Engineer: The target is a cupin from Hyphomonas: MALKHAASGERVDLHPLGSRVSTEKTSAIVRTKSFEAVRLIVLSGTEIPSHKVTGQIMFHCIEGHVQLGLADRTIDLLPGHWVYLDHEEHHALRGIQDSSLLMTILFDGG

The starting binder is a nanobody: QVQLQESGGGLVQAGGSLRLSCAASGRTSSLRIMGWFRQAPGKEREFVTAIMLIIGETNYADSVKGRFTISRDNAKNTAYLQMNSLKPEDTAVYYCAGLEEYDDLTPESADYWGQGTQVTVSS

Predicted starting complex, target first:
């Protein structure tokens, strides 16, 4: 059963999942014509390989530790860290610890 | 939009293997999930497996776990279904499906469908 999208005005709880992070699945919180917000799960030792998205993307690390790989450097994202990537920026993510993040994508042309 | 084309179906003996491909073309950068459904004659279309294209997260129906493996090659915009230890009960038309959103892939949620490829497993 897919998680239900948040309704307009509905509060969404993004506190750390704690031990449940290892059993949770990446899921969309909301998608509109202009943007998408996703609870992203990156488990320790896994990698989302280098890619880019159409639009601007933001990551907010809620718990854990993720390495964000950019063209020529790597950034550590720890709880509370937030980063934005502009159009056409390739990036990869690697889980150093089991992590949950809020990922937001602003679509082009909207 | 996105067009999906399955290939690799055919006749195979029970216990054998077959690999299906689903090539995506068009505005493929919008896809988030690709997966497979199957439909035997007189039955409803049932979920087989899905993969989150960028993230790599996979999900399998219980009836195929351990026998089927989904994978993707993002450079080719193609998803693959490796089917091992095939049984006559796996006989069906296999449909590729695509979804532009991080959600469960269901017949109702899918944005795009392929035309289907027949898999026949003889005993």

With each chain numbered sequentially, where do they meet?

Analyst: These binders have not been made or assayed, so every structure and outcome is a prediction. The site spans target strands and neighbouring loops. The binder's CDR1 faces target Arg31 and Glu36, while CDR2 lies against Thr26, Leu40, Ile48 and His51. CDR3 covers target Ser27, Ala28 and Val38 and reaches His5 and Lys25. Each step is compared with the best design so far, the reference.

Engineer: Binder Arg32, in CDR1, forms a salt bridge with target Glu36 but sits near the like charge of target Arg31. Does Arg32 to Met leave predicted affinity intact?

Analyst: No, predicted affinity drops, so arginine stays. The methionine cannot be placed reliably, but losing the salt bridge probably costs more than easing the repulsion gains.

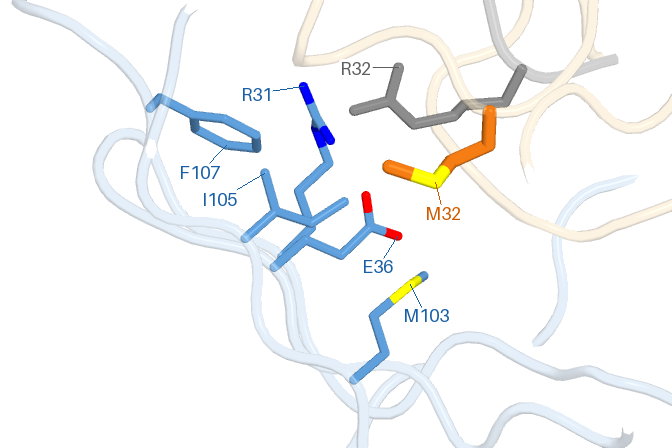
Arg32 to Met near target Arg31 and Glu36, with the old side chain gray, the new one orange and target residues blue. Throughout, dashed lines are the polar contacts of just the one model drawn; the text counts only contacts that most of the models share.

Engineer: Binder Asp104, in CDR3, forms a salt bridge with target Lys25. Would Asp104 to Ile loosen the modelled grip?

Analyst: No, the modelled grip stays about the same, and the mutation is not kept. Isoleucine's contacts are uncertain, though the result suggests this salt bridge is dispensable.

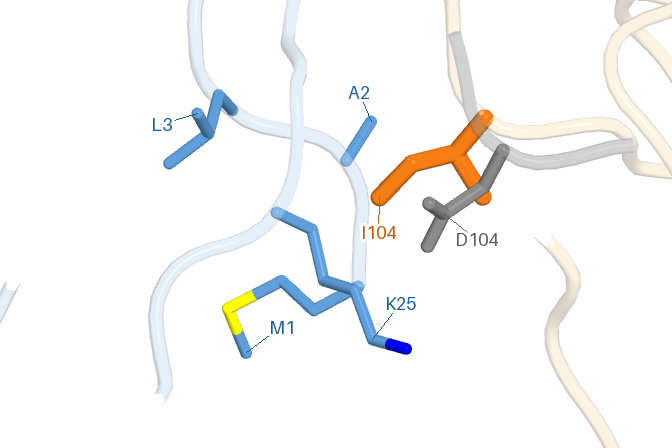
Asp104 to Ile, with target Leu3 and Lys25.

Engineer: Binder Tyr102, in CDR3, rests on target Ser27, Ala28, Glu36 and Val38, and its backbone hydrogen-bonds to that of Ala28. Imagine changing only Tyr102 to Phe. How does it compare?

Analyst: Predicted affinity is comparable, and the reference keeps tyrosine. Phenylalanine retains the backbone bond, touches target Ala28, Glu36, Val38 and Met103, and adds a backbone hydrogen bond to Glu36. The hydroxyl seems to matter little.

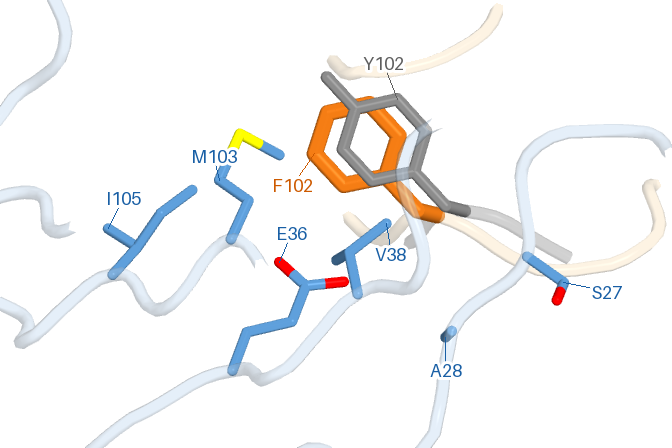
Tyr102 to Phe among target Ala28, Glu36, Val38 and Met103.

Engineer: Would Tyr102 to Asn, replacing that ring with a small amide, disrupt predicted binding?

Analyst: Yes, binding is predicted to weaken, so tyrosine remains. No dependable pose emerges, but asparagine is probably too short and polar to cover target Ala28 and Val38.

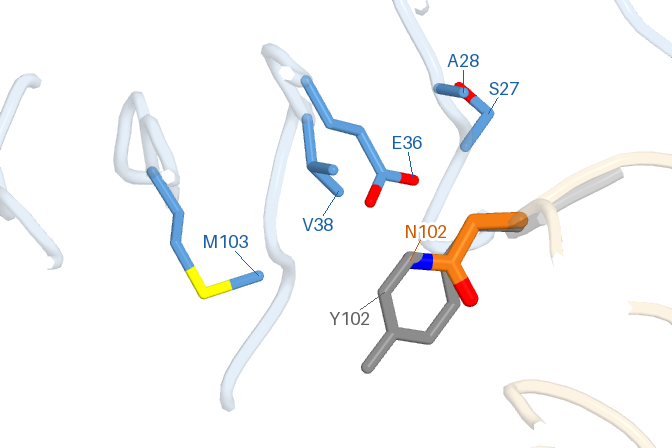
Tyr102 to Asn, overlaid on the earlier pose beside target Ala28 and Val38.

Engineer: Binder Ile55, in CDR2, nestles against target Thr26, Leu40 and Ile48. Does Ile55 to Val, together with Arg32 to Trp and Asp104 to Phe at the salt-bridging positions, leave computed affinity intact?

Analyst: No, computed affinity falls, and none is carried forward. The new contacts are unresolved. Lost charge pairing or valine's shorter reach could contribute, but no single mutation can be blamed.

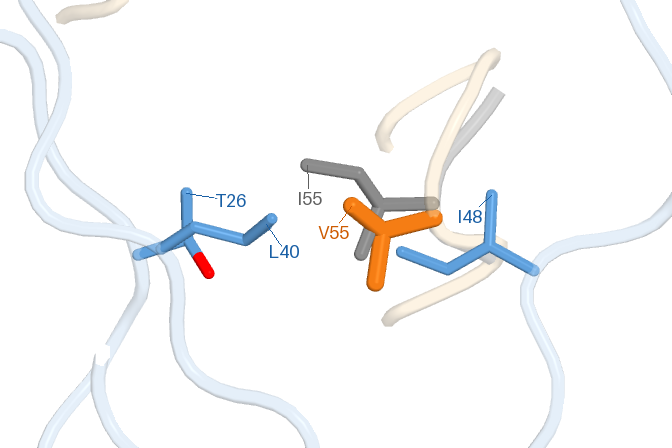
Ile55 to Val, overlaid on the earlier pose with target Thr26, Leu40 and Ile48.

Engineer: Binder Ile54, also in CDR2, leans on target His51. If the Ile54 to Gly variant were made, would it be expected to lose grip?

Analyst: Yes, its grip is expected to loosen, so isoleucine stays. The geometry is unclear, but glycine removes the side chain and makes loops more flexible, and either could hurt.

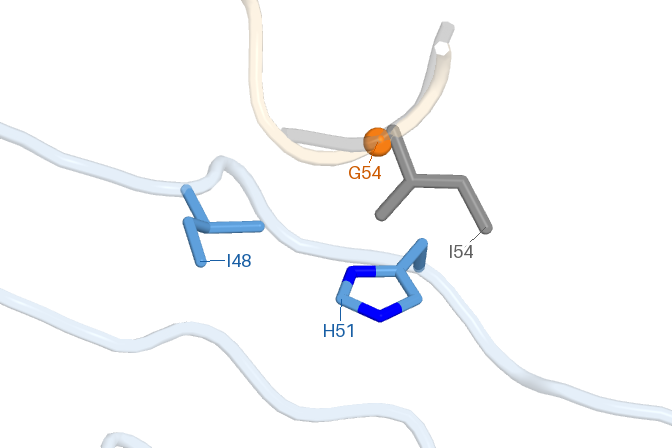
Ile54 to Gly, overlaid on the earlier pose near target Ile48 and His51.

Engineer: Binder Glu101, in CDR3, hydrogen-bonds to target His5. How would a version differing only by Glu101 to Tyr compare?

Analyst: Predicted affinity is roughly unchanged, and glutamate is retained. Where tyrosine settles is uncertain, but a negative charge here appears unnecessary in this reference.

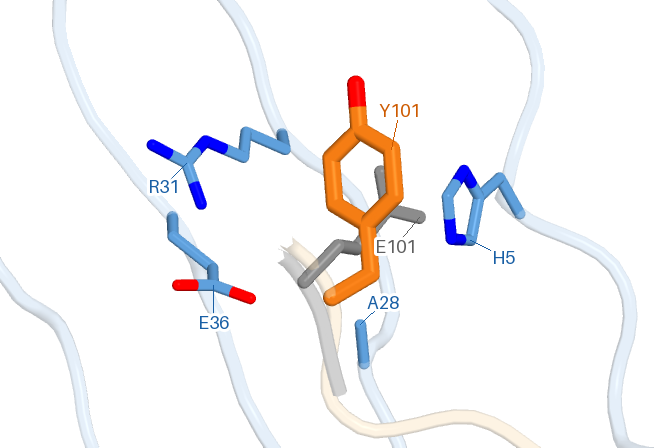
Glu101 to Tyr, with target His5 and Arg31.

Engineer: Would Tyr102 to Ala, trimming the binder's ring over target Ala28 and Val38 to a methyl group, disrupt modelled binding?

Analyst: Yes, modelled binding suffers, and the reference stands. Alanine has no trustworthy placement. Since phenylalanine is tolerated while asparagine and alanine are not, the ring's broad surface is probably what counts.

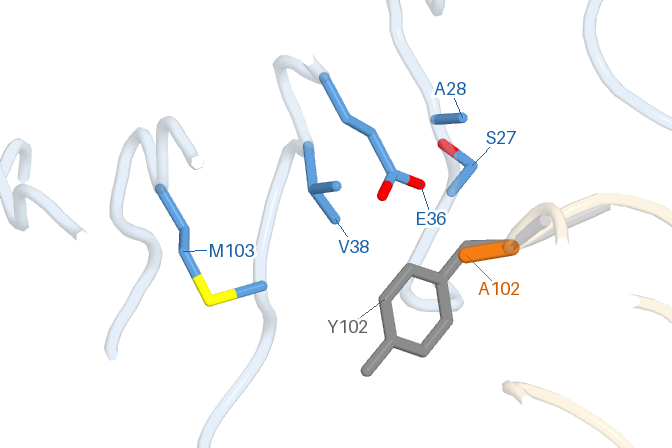
Tyr102 to Ala, overlaid on the earlier pose by target Ala28, Glu36 and Val38.

Engineer: Does Arg32 to Ser, putting a small polar residue in place of the binder's bridge to target Glu36, preserve predicted affinity?

Analyst: No, predicted affinity drops, and serine is set aside. Its contacts are unknown, but a short, neutral side chain is unlikely to replace arginine's reach and charge.

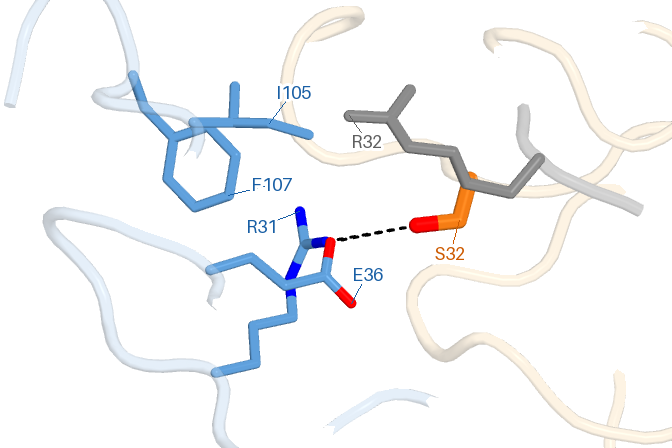
Arg32 to Ser near target Arg31 and Glu36.

Engineer: Binder Met52, in CDR2, lies against target Thr26. Would Met52 to Trp cost it grip in the predictions?

Analyst: Yes, the predicted grip loosens, so methionine stays. Without a settled pose, I can only suggest that the rigid, bulky indole fits less well than a flexible chain.

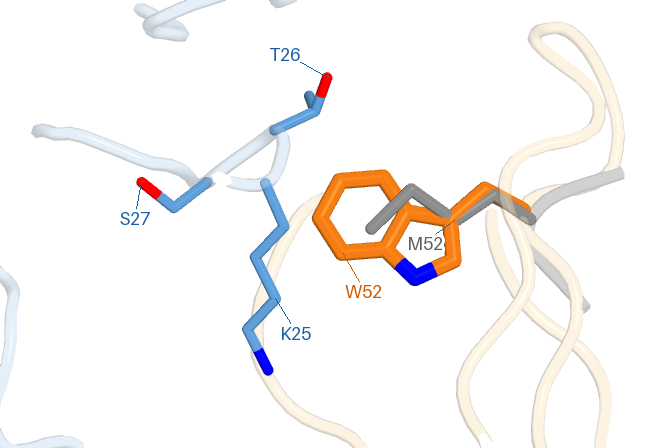
Met52 to Trp beside target Lys25, Thr26 and Ser27.

Engineer: Imagine Met52 to Gln instead, at that same contact with target Thr26. How does it compare?

Analyst: Computed affinity is lower than the reference's, and glutamine is dropped. Its position is also uncertain. It is close to methionine in size but polar, so both results together suggest a preference for a slim, nonpolar side chain.

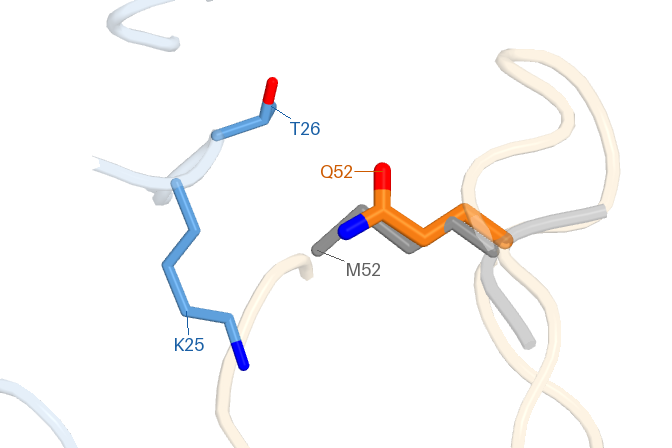
Met52 to Gln beside target Lys25 and Thr26.

Engineer: Would Ile54 to Met, where the binder touches target His51, disrupt predicted binding?

Analyst: Yes, predicted binding weakens, and isoleucine remains. There are no reliable contacts to explain it. With glycine also disfavored, isoleucine's branched shape may matter beyond its hydrophobicity.

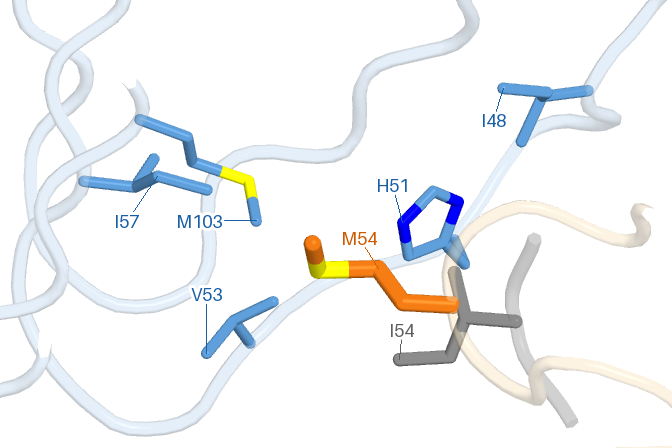
Ile54 to Met, with target Ile48, His51 and Val53.

Engineer: Does Arg32 to Tyr, exchanging the binder's partner for target Glu36 for an aromatic ring, leave modelled affinity intact?

Analyst: No, modelled affinity declines, so the reference is unchanged. The ring's placement is unclear. Tyrosine can donate a hydrogen bond, but that presumably falls short of a charge pair.

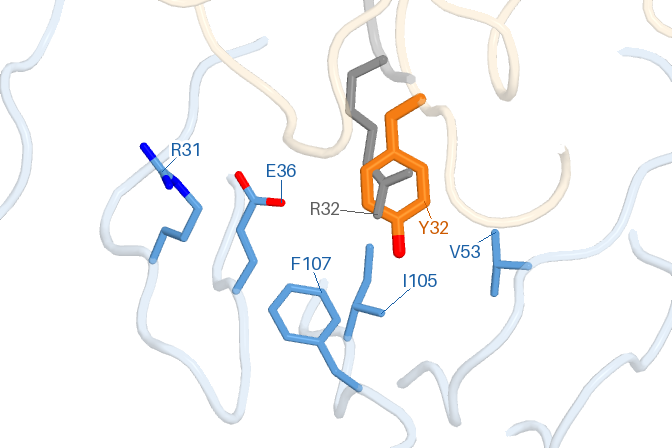
Arg32 to Tyr near target Arg31, Glu36 and Phe107.

Engineer: Arg32 to Glu reverses the binder's charge beside target Arg31 and Glu36. Would that variant be expected to lose grip?

Analyst: Yes, a looser grip is expected, and arginine is kept. No firm pose supports an explanation, but any attraction to target Arg31 may be outweighed by facing Glu36 with another acid.

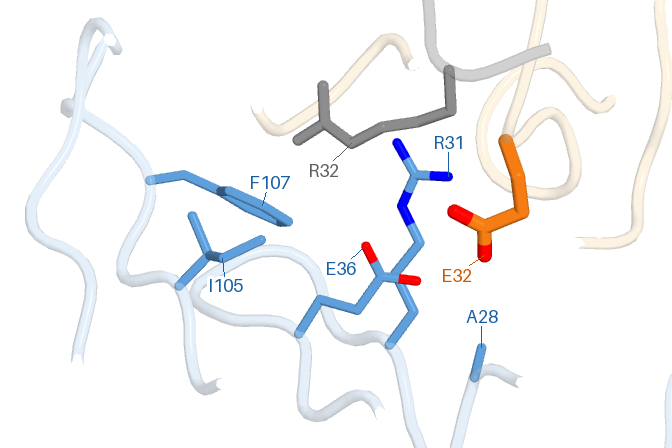
Arg32 to Glu near target Arg31 and Glu36.

Engineer: Picture only Arg32 to Pro, again replacing the bridge to target Glu36. How does it compare?

Analyst: Predicted affinity is lower, so proline is not adopted. Its contacts are undetermined. It could distort the loop, but the simplest reading is that all these replacements lack arginine's positive charge.

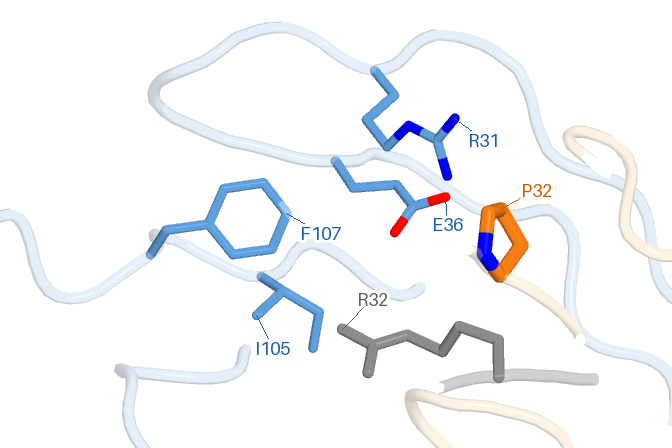
Arg32 to Pro, with target Arg31, Glu36 and Ile105.

Engineer: Binder Asp103, in CDR3, only grazes target Ala2 and Leu3. Would Asp103 to Gly disrupt predicted binding?

Analyst: No, it enhances predicted binding and becomes the reference. Glycine itself just brushes target Leu3, Thr26 and Ser27. However, binder Leu99 and Glu101 now rest on target Leu3, and binder Glu108 meets target Met1, while binder Glu57 loses its hydrogen bond to target Thr26. Glycine may let CDR3 settle against the target's N-terminal segment.

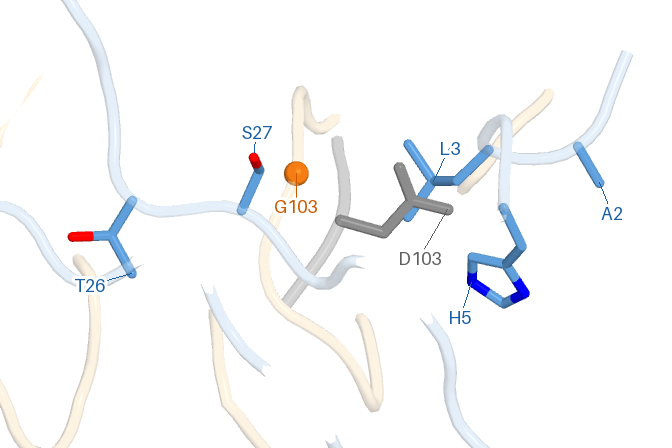
Asp103 to Gly among target Ala2, Leu3, Thr26 and Ser27.

Engineer: In this reference, binder Asn59 in CDR2 skims target Lys25. Binder Glu101 touches target Leu3 and hydrogen-bonds to His5, and binder Tyr102 covers target Thr26, Ser27 and Val38 while bonding to Ala28's backbone. Do Asn59 to Asp, Glu101 to Ser and Tyr102 to Asp together leave computed affinity intact?

Analyst: No, computed affinity drops sharply, and all three are discarded. The variant cannot be positioned with confidence. Losing the ring is a plausible cause, given the earlier mutations at 102, but this step does not isolate it.

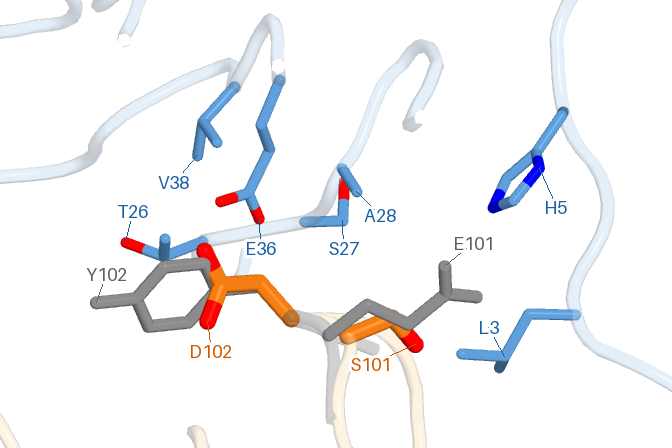
Tyr102 to Asp and Glu101 to Ser, overlaid on the earlier pose with target His5, Ala28 and Val38.

Engineer: Binder Glu57 and Thr58, in CDR2, have no stable contact with the target, and binder Ser109, in CDR3, touches target Leu3. Would combining Glu57 to Arg, Thr58 to Ile and Ser109 to Asp loosen the modelled grip?

Analyst: No, the modelled grip tightens greatly, and all three enter the reference. Arg57 hydrogen-bonds to target Thr26 and the backbone of Ile41, and lies along Ile48. Ile58 rests on target Pro49, while Asp109 scarcely reaches target Met1.

The pose also shifts. Binder Ile54 trades its packing against target His51 for a backbone hydrogen bond to it, and gains contact with target Ile105. Binder Arg32 now presses against target Arg31, and binder Ile55 leaves target Thr26 and Ile48. Arginine's long reach and isoleucine's nonpolar surface plausibly seat CDR2 better, though the credit belongs to the combination.

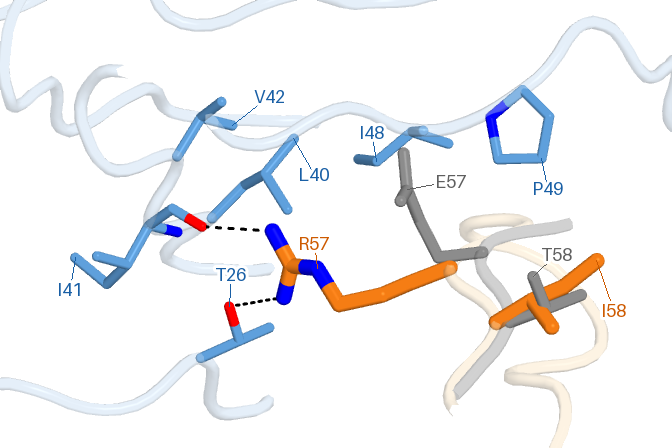
Glu57 to Arg and Thr58 to Ile near target Thr26, Ile41, Ile48 and Pro49, with the old binder overlaid on the new pose.

Engineer: Binder Ser30, in CDR1, makes only glancing contact with target Arg31. Imagine changing only Ser30 to Glu. How does it compare?

Analyst: Predicted affinity is higher than the reference's, and the mutation is kept. Glu30 forms a salt bridge with target Arg31. The longer, acidic side chain probably helps by pairing with that charge while binder Arg32 keeps its bridge to target Glu36.

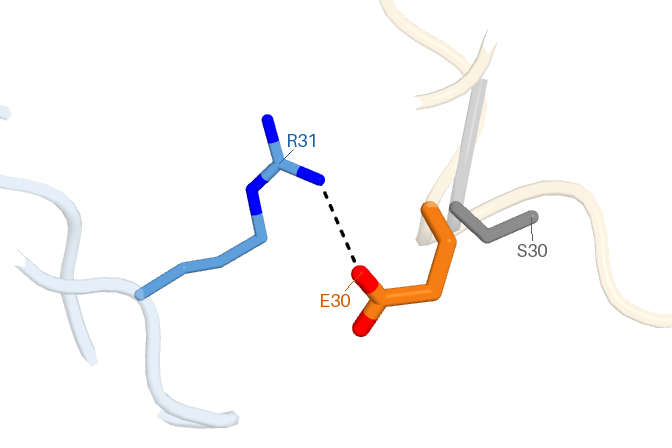
Ser30 to Glu beside target Arg31.

Engineer: Which design is best overall?

Analyst: The one carrying Ser30 to Glu, Glu57 to Arg, Thr58 to Ile, Asp103 to Gly and Ser109 to Asp. It is predicted to bind far better than the start, with a confidently modelled interface. Its sequence is: QVQLQESGGGLVQAGGSLRLSCAASGRTSELRIMGWFRQAPGKEREFVTAIMLIIGRINYADSVKGRFTISRDNAKNTAYLQMNSLKPEDTAVYYCAGLEEYGDLTPEDADYWGQGTQVTVSS

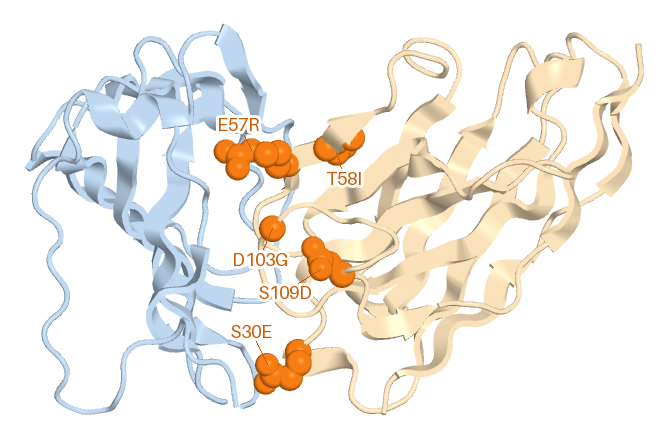
The final complex, with the target pale blue, the binder pale orange and side chains that differ from the start as orange spheres.

Engineer: What does this target want from a binder?

Analyst: In CDR1, the predictions favor complementary charges: glutamate at 30 for target Arg31, and arginine at 32 for target Glu36.

In CDR2, they favor isoleucine at 54, which ends up against target Ile105 and Phe107, while binder Ile55 covers target Leu40 and Met103. Both make backbone hydrogen bonds to target His51. Arg57, a long hydrogen-bond donor, and nonpolar Ile58 extend the binder's interface, though they are supported only as a group with Asp109.

In CDR3, they favor an aromatic ring at 102 over target Ala28 and Val38, with glycine next to it. Binder Glu100 makes a backbone hydrogen bond to target Arg31, and binder Glu101 engages target His5 and Arg31. Positions 101 and 104 each tolerate a replacement in the starting design, which may not hold in the final pose.

The predictions argue against replacing binder Arg32, putting a small residue at 102, or swapping Ile54 for glycine or methionine. Tryptophan and glutamine at 52 are also disfavored, at least in the starting pose.